The target is the TRAM domain of tRNA-2-methylthio-N(6)-dimethylallyladenosine synthase from Psychrobacter sp.

Target sequence: EEMVGKTLRVMVEEIADRYPDQLLGTADNTRSVLFKATEQQKTDLMGKFVTVKITDFVSPHMVRGELVD

Starting minibinder sequence: MSEMEREIRRRFEALSEGEKRLLKEAMERAREEIRKNRGMSFRKLAEKQLKELARSKAAESANPEDIEFLAQNYRENHVAIARLIEQV

All structures and binding outcomes here are computed predictions, not measurements.

The first variant, F42G in the binder's helix 3, ranks far worse than the starting design, which serves as the reference until a variant outranks it. F42 lies against the target's M11, E13 and G47, and makes a backbone-to-backbone hydrogen bond with E13. With glycine, no reliable binding mode is predicted, probably because the ring is gone and the backbone is more flexible.

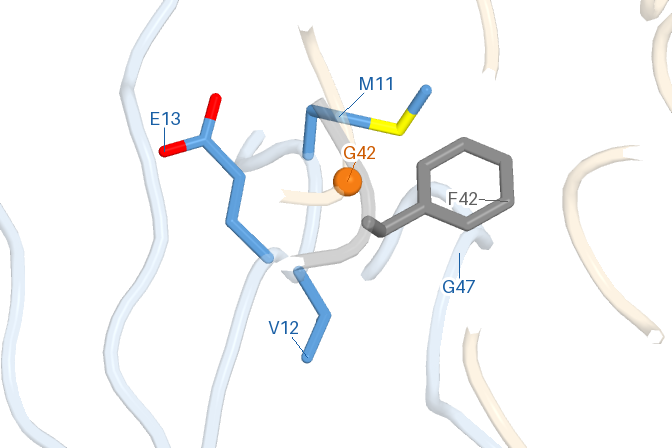
F42G beside target M11, V12, E13 and G47, with the old side chain in gray, the new residue in orange and target residues in blue. The close-ups each come from a single predicted structure, whose polar contacts are dashed; the discussion ignores those that don't recur across predictions.

Pairing R31Y in helix 2 with F42N also ranks far lower. In the reference, R31 hydrogen-bonds to the backbone of target G47, but this variant cannot be placed on the target with confidence. Polar asparagine is plausibly a poor substitute for a packed ring, though R31Y may contribute too.

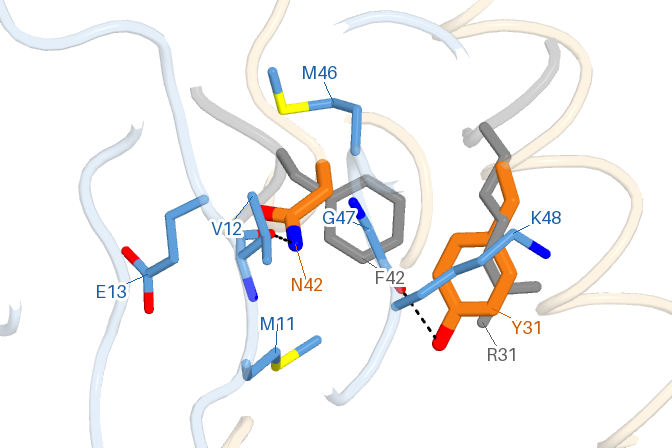
F42N and R31Y with target M11 to E13 and M46 to K48.

I34W in helix 2, together with H78R in helix 4, is predicted to improve binding. Isoleucine touches only target M46, whereas the broader tryptophan also reaches target I15 and K42. Arginine keeps histidine's hydrogen bond to target T26, replaces the one to E13 with a salt bridge, and rests against M11. Wider packing, charge pairing or both could account for the gain, and this variant becomes the reference.

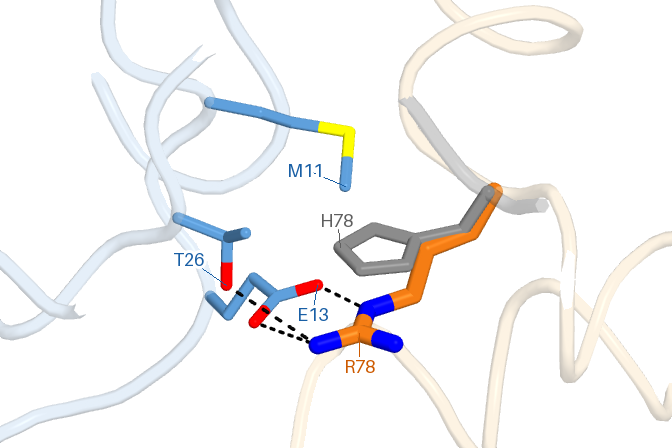
H78R with target M11, E13 and T26.

R38P, in the loop between helices 2 and 3, ranks lower. Arginine lies along target I15 and forms a salt bridge with E39, despite the target's positive K42 nearby. Proline only grazes I15, and binder R31 loses its contacts with target M46 and G47. The missing salt bridge is a likely cause, perhaps compounded by a stiffer loop.

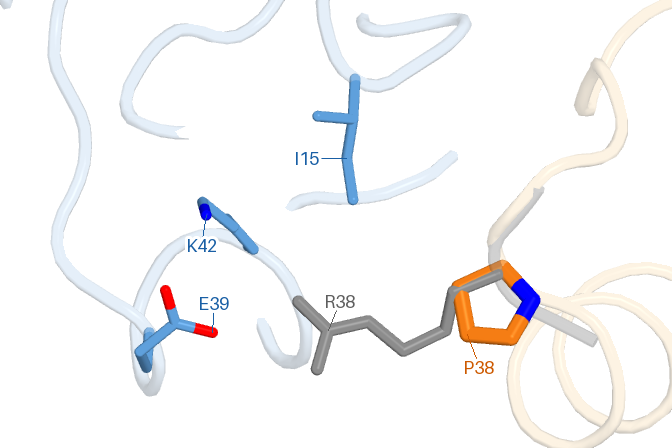
R38P with target I15, E39 and K42.

With R78I, the binder is predicted to bind more weakly. Isoleucine still touches target M11 and E13 but can form neither the salt bridge to E13 nor the hydrogen bond to T26. Binder R43 picks up both interactions without restoring the ranking, which suggests that they are better supplied from position 78.

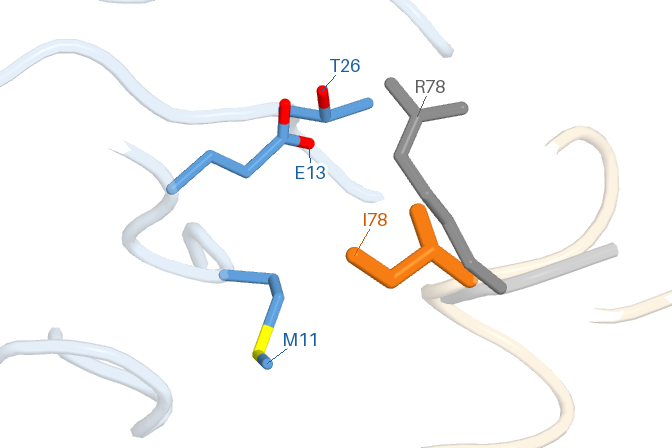
R78I with target M11, E13 and T26.

Combining the loop substitution A62P with R83E in helix 4 leaves the ranking about the same, so neither is kept. Position 62 has no consistent target contact before or after. R83 pairs with target D28 while sitting near the target's like-charged R9; glutamate reverses this, pairing with R9 and sitting near D28. The trade may be even, though A62P could mask an effect.

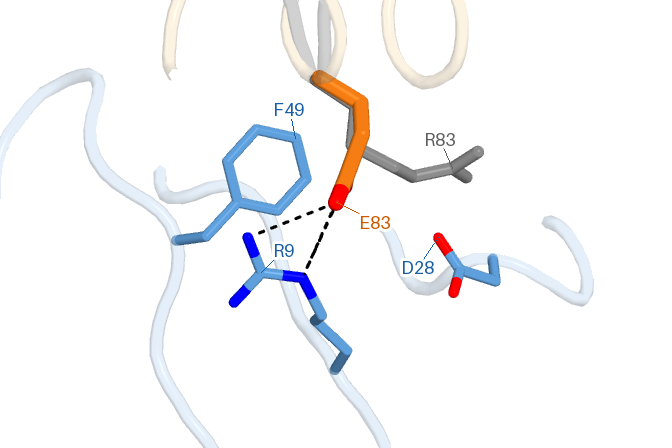
R83E with target R9, D28 and F49.

V79L, in helix 4, ranks higher. Leucine retains valine's contacts with target T26 and F49 and extends to M11, which binder F42 and A82 now touch as well. A slightly longer nonpolar side chain seems to complete the packing around this methionine, even though binder R78 loses contact with it and R31 loses its hydrogen bond to target G47. L79 joins the reference.

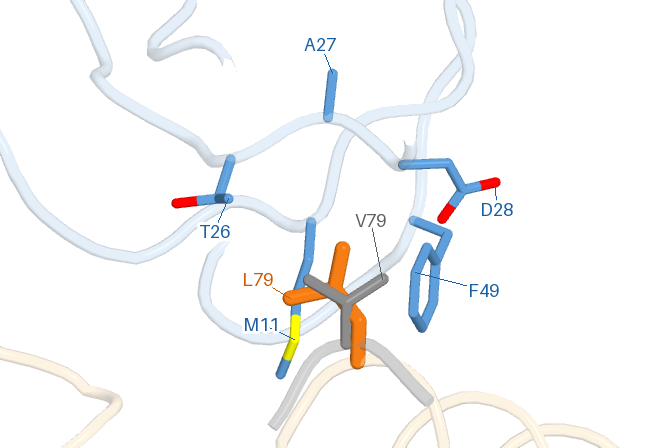
V79L among target M11, T26, A27, D28 and F49.

On this reference, R83E alone is predicted to impair binding. It again exchanges a salt bridge to target D28 for one to R9 while staying against F49. Binder E86 already pairs with R9, so another acid may add little, but the contacts do not clearly explain why the earlier variant containing R83E held level.

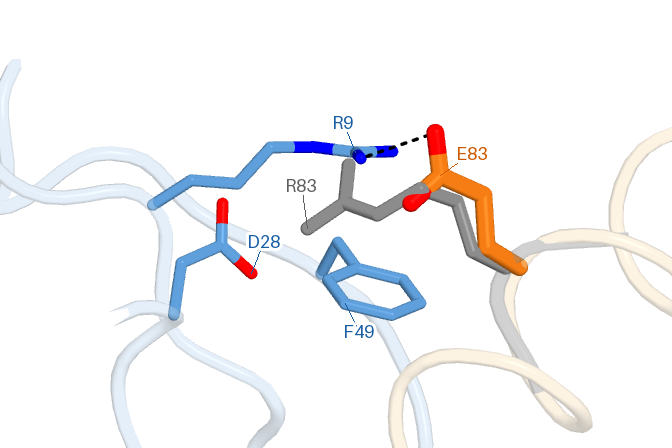
R83E beside target R9, D28 and F49.

A82L, also in helix 4, ranks about level with the reference and is not adopted. Alanine already touches target M11 and F49, and the larger leucine finds no new partner. Binder R31 regains its hydrogen bond to target G47, with no evident benefit.

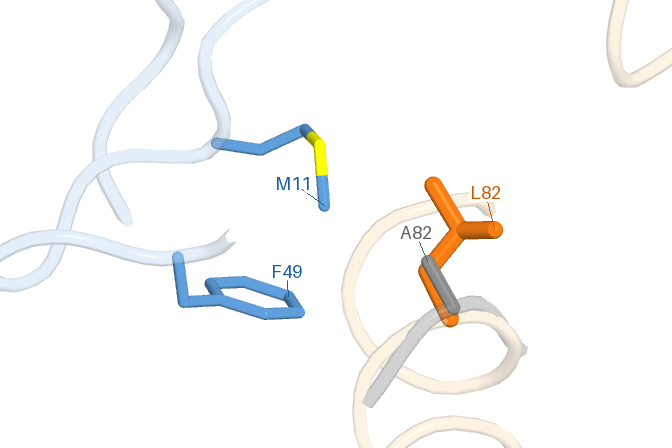
A82L with target M11 and F49.

The variant with the loop substitutions R38S and N63H ranks worse. Position 63 makes no lasting contact with either side chain. Serine at 38 is short and uncharged, losing the salt bridge to target E39 and most of the contact with I15. The resemblance to R38P makes this the likelier cause, although the two substitutions are not separated.

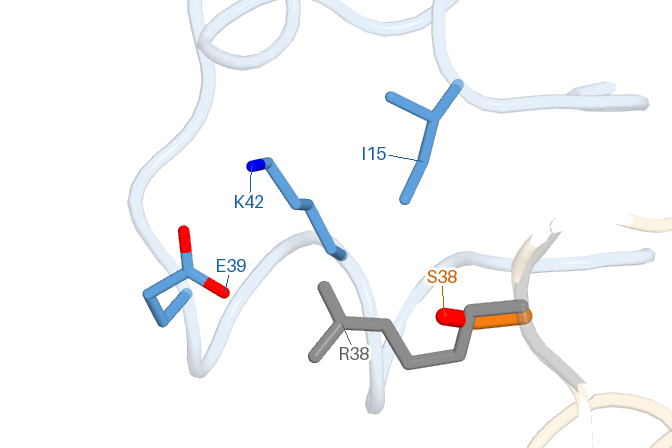
R38S with target I15, E39 and K42.

R83S with E86M, both in helix 4, makes little difference to predicted binding. The salt bridges to target D28 and R9 disappear, but so does the repulsion between binder R83 and R9. Serine hydrogen-bonds to R9, methionine meets target K48, and both positions stay against F49. Gains and losses may cancel, and the reference is unchanged.

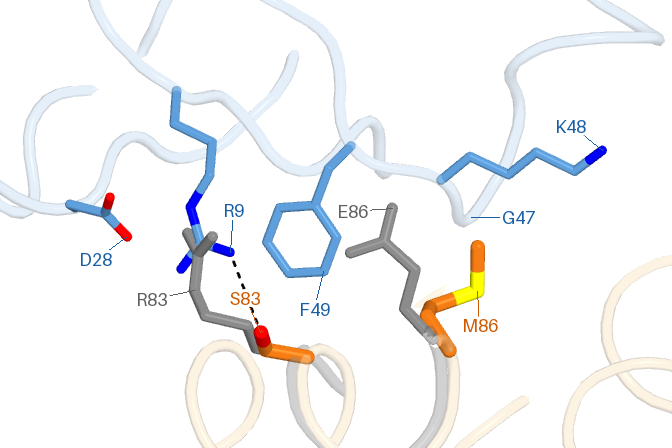
R83S and E86M with target R9, D28, K48 and F49.

A62K combined with A82L is predicted to bind more tightly. As before, leucine sits against target M11 and F49, and binder R31 recovers its hydrogen bond to target G47. Since A82L alone is neutral on the same reference, the difference points to A62K, by itself or in combination. Yet K62 has no stable target contact, so the interface does not explain the gain. Both substitutions are carried forward.

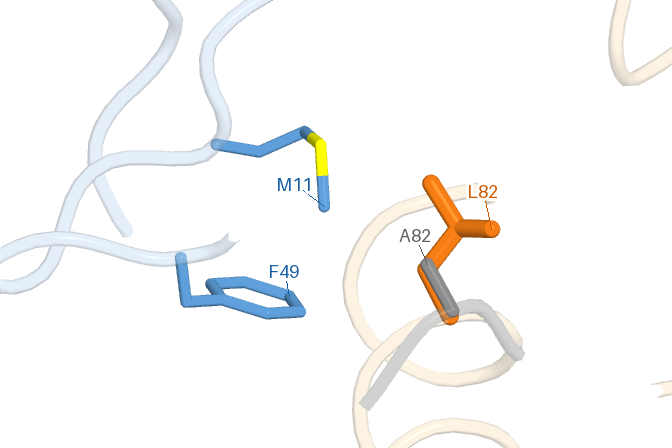
A82L beside target M11 and F49.

R38K with the reversion L79V ranks lower. Lysine preserves the positive charge but forms no salt bridge with target E39 and merely brushes target I15 and T43. Valine touches target T26 and F49 but falls short of M11. Both losses could matter, given the earlier results at these positions.

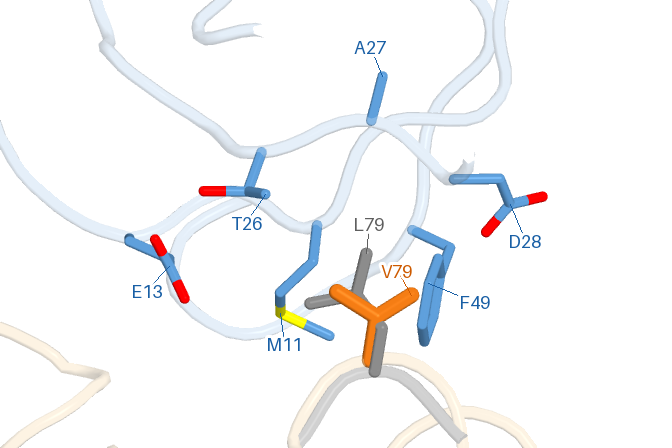
L79V with target residues including M11, T26 and F49.

Substituting R43E in helix 3 along with R78Y is predicted to impair binding severely. R78's salt bridge to target E13 and hydrogen bond to T26 vanish, as does binder R43's marginal contact with E13. Neither new residue engages the target consistently, the binder shifts, and its W34 leaves target K42. Removing positive charges near E13 while adding a negative one probably disfavors this acidic site, although the blame cannot be divided.

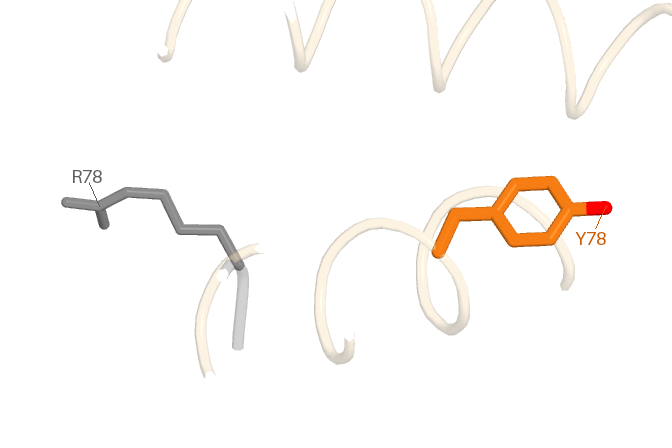
R78Y with the previous binder superimposed on the new pose and no target residue near enough to draw.

L79R ranks worse than the reference. Arginine reaches the same target residues as leucine, M11 and T26, but gains no salt bridge. Meanwhile, binder F42 loses contact with target M11, and binder E86 with target F49. A long, charged side chain appears to disturb this largely nonpolar patch.

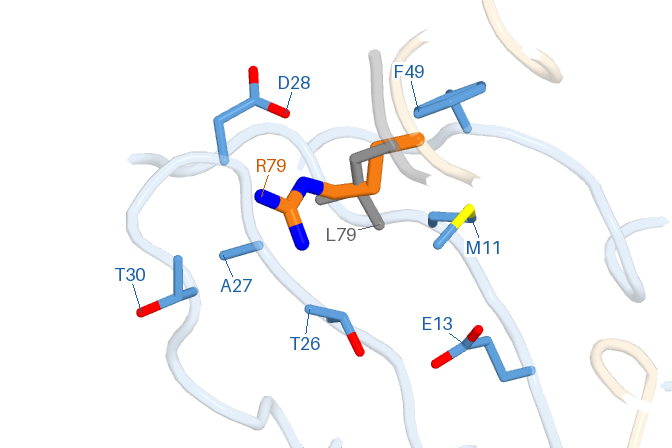
L79R with target residues including M11, T26, D28 and F49.

Weaker binding is predicted for R38K with L79W. Tryptophan spreads over target R9, M11, A27, D28 and F49 and hydrogen-bonds to the T26 backbone. However, binder F42 loses M11, binder R83 loses its salt bridge to D28, and K38 again fails to pair with target E39. Crowding, the lysine or both may be responsible; a wider footprint at one position does not ensure a higher ranking.

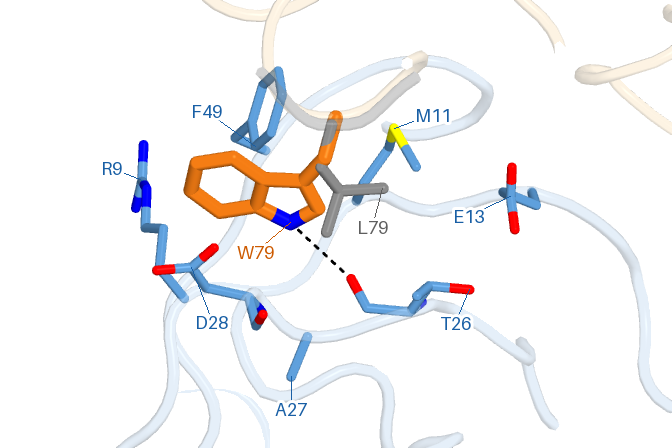
L79W with target residues including R9, M11, T26, D28 and F49.

R43K leaves the ranking essentially unchanged and is not kept. Arginine and lysine both only skim target E13, so this charge-preserving swap probably has little to disturb.

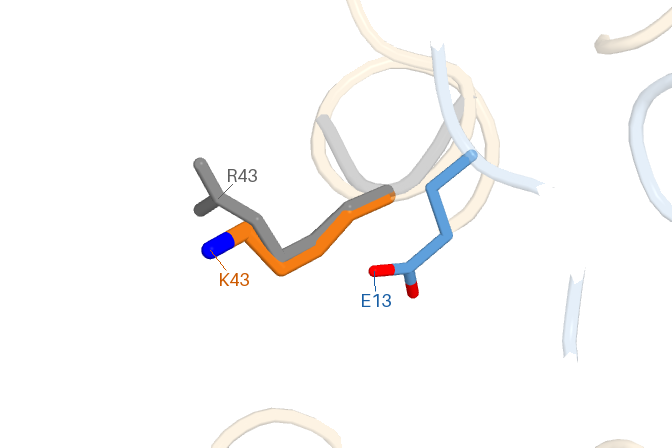
R43K beside target E13.

F42W together with R43P ranks far lower. Tryptophan keeps contact with target M11, M46 and G47 but loses both the packing and the backbone hydrogen bond with E13, which proline now touches. Binder R38 also leaves target I15, and new contacts between binder R35 and target T43 do not compensate. The larger ring or the constraint of a neighboring proline may pull the backbone out of alignment.

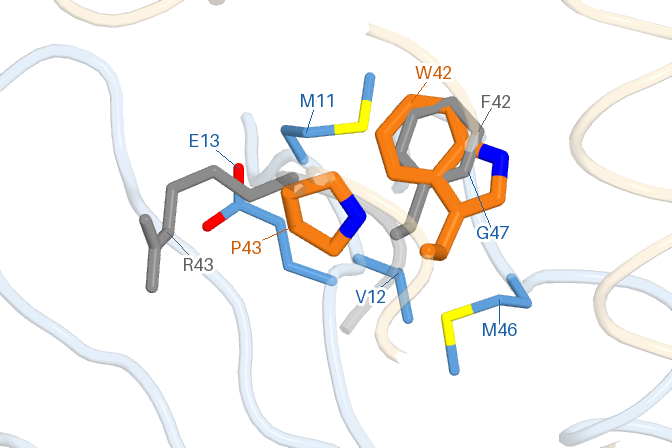
F42W and R43P with target M11, V12, E13, M46 and G47.

The best design overall carries I34W, A62K, H78R, V79L and A82L. It ranks far better than the start, and its interface is predicted with confidence.

Final sequence: MSEMEREIRRRFEALSEGEKRLLKEAMERAREEWRKNRGMSFRKLAEKQLKELARSKAAESKNPEDIEFLAQNYRENRLAILRLIEQV

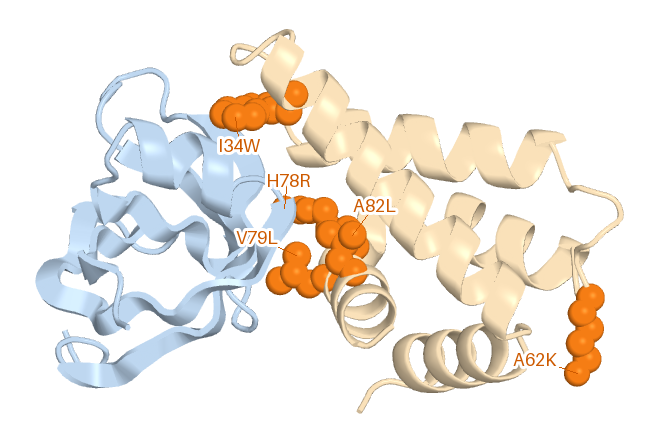
The final complex, with the target in pale blue, the binder in pale orange and side chains that differ from the start as orange spheres.

The predictions favor a binder that covers the target's nonpolar M11, M46 and F49 and pairs with the acids around them. Binder F42 appears central, combining ring packing with a backbone hydrogen bond to target E13; every variant replacing it ranks far worse. Leucine is favored at 79, where it reaches M11, while 82 accepts alanine or leucine. Tryptophan at 34, adopted together with R78, spans target I15, K42 and M46. Arginine is preferred at 38, facing target E39, and at 78, facing target E13 and T26. Binder positions 83 and 86 tolerate some joint change, and 43 accepts lysine.

The predictions argue against shrinking F42, giving up the arginines at 38 and 78, placing arginine at 79, or reversing the charge at 83 alone. Tryptophan at 79 and glutamate or proline at 43 also look unfavorable, although each appears only alongside another substitution.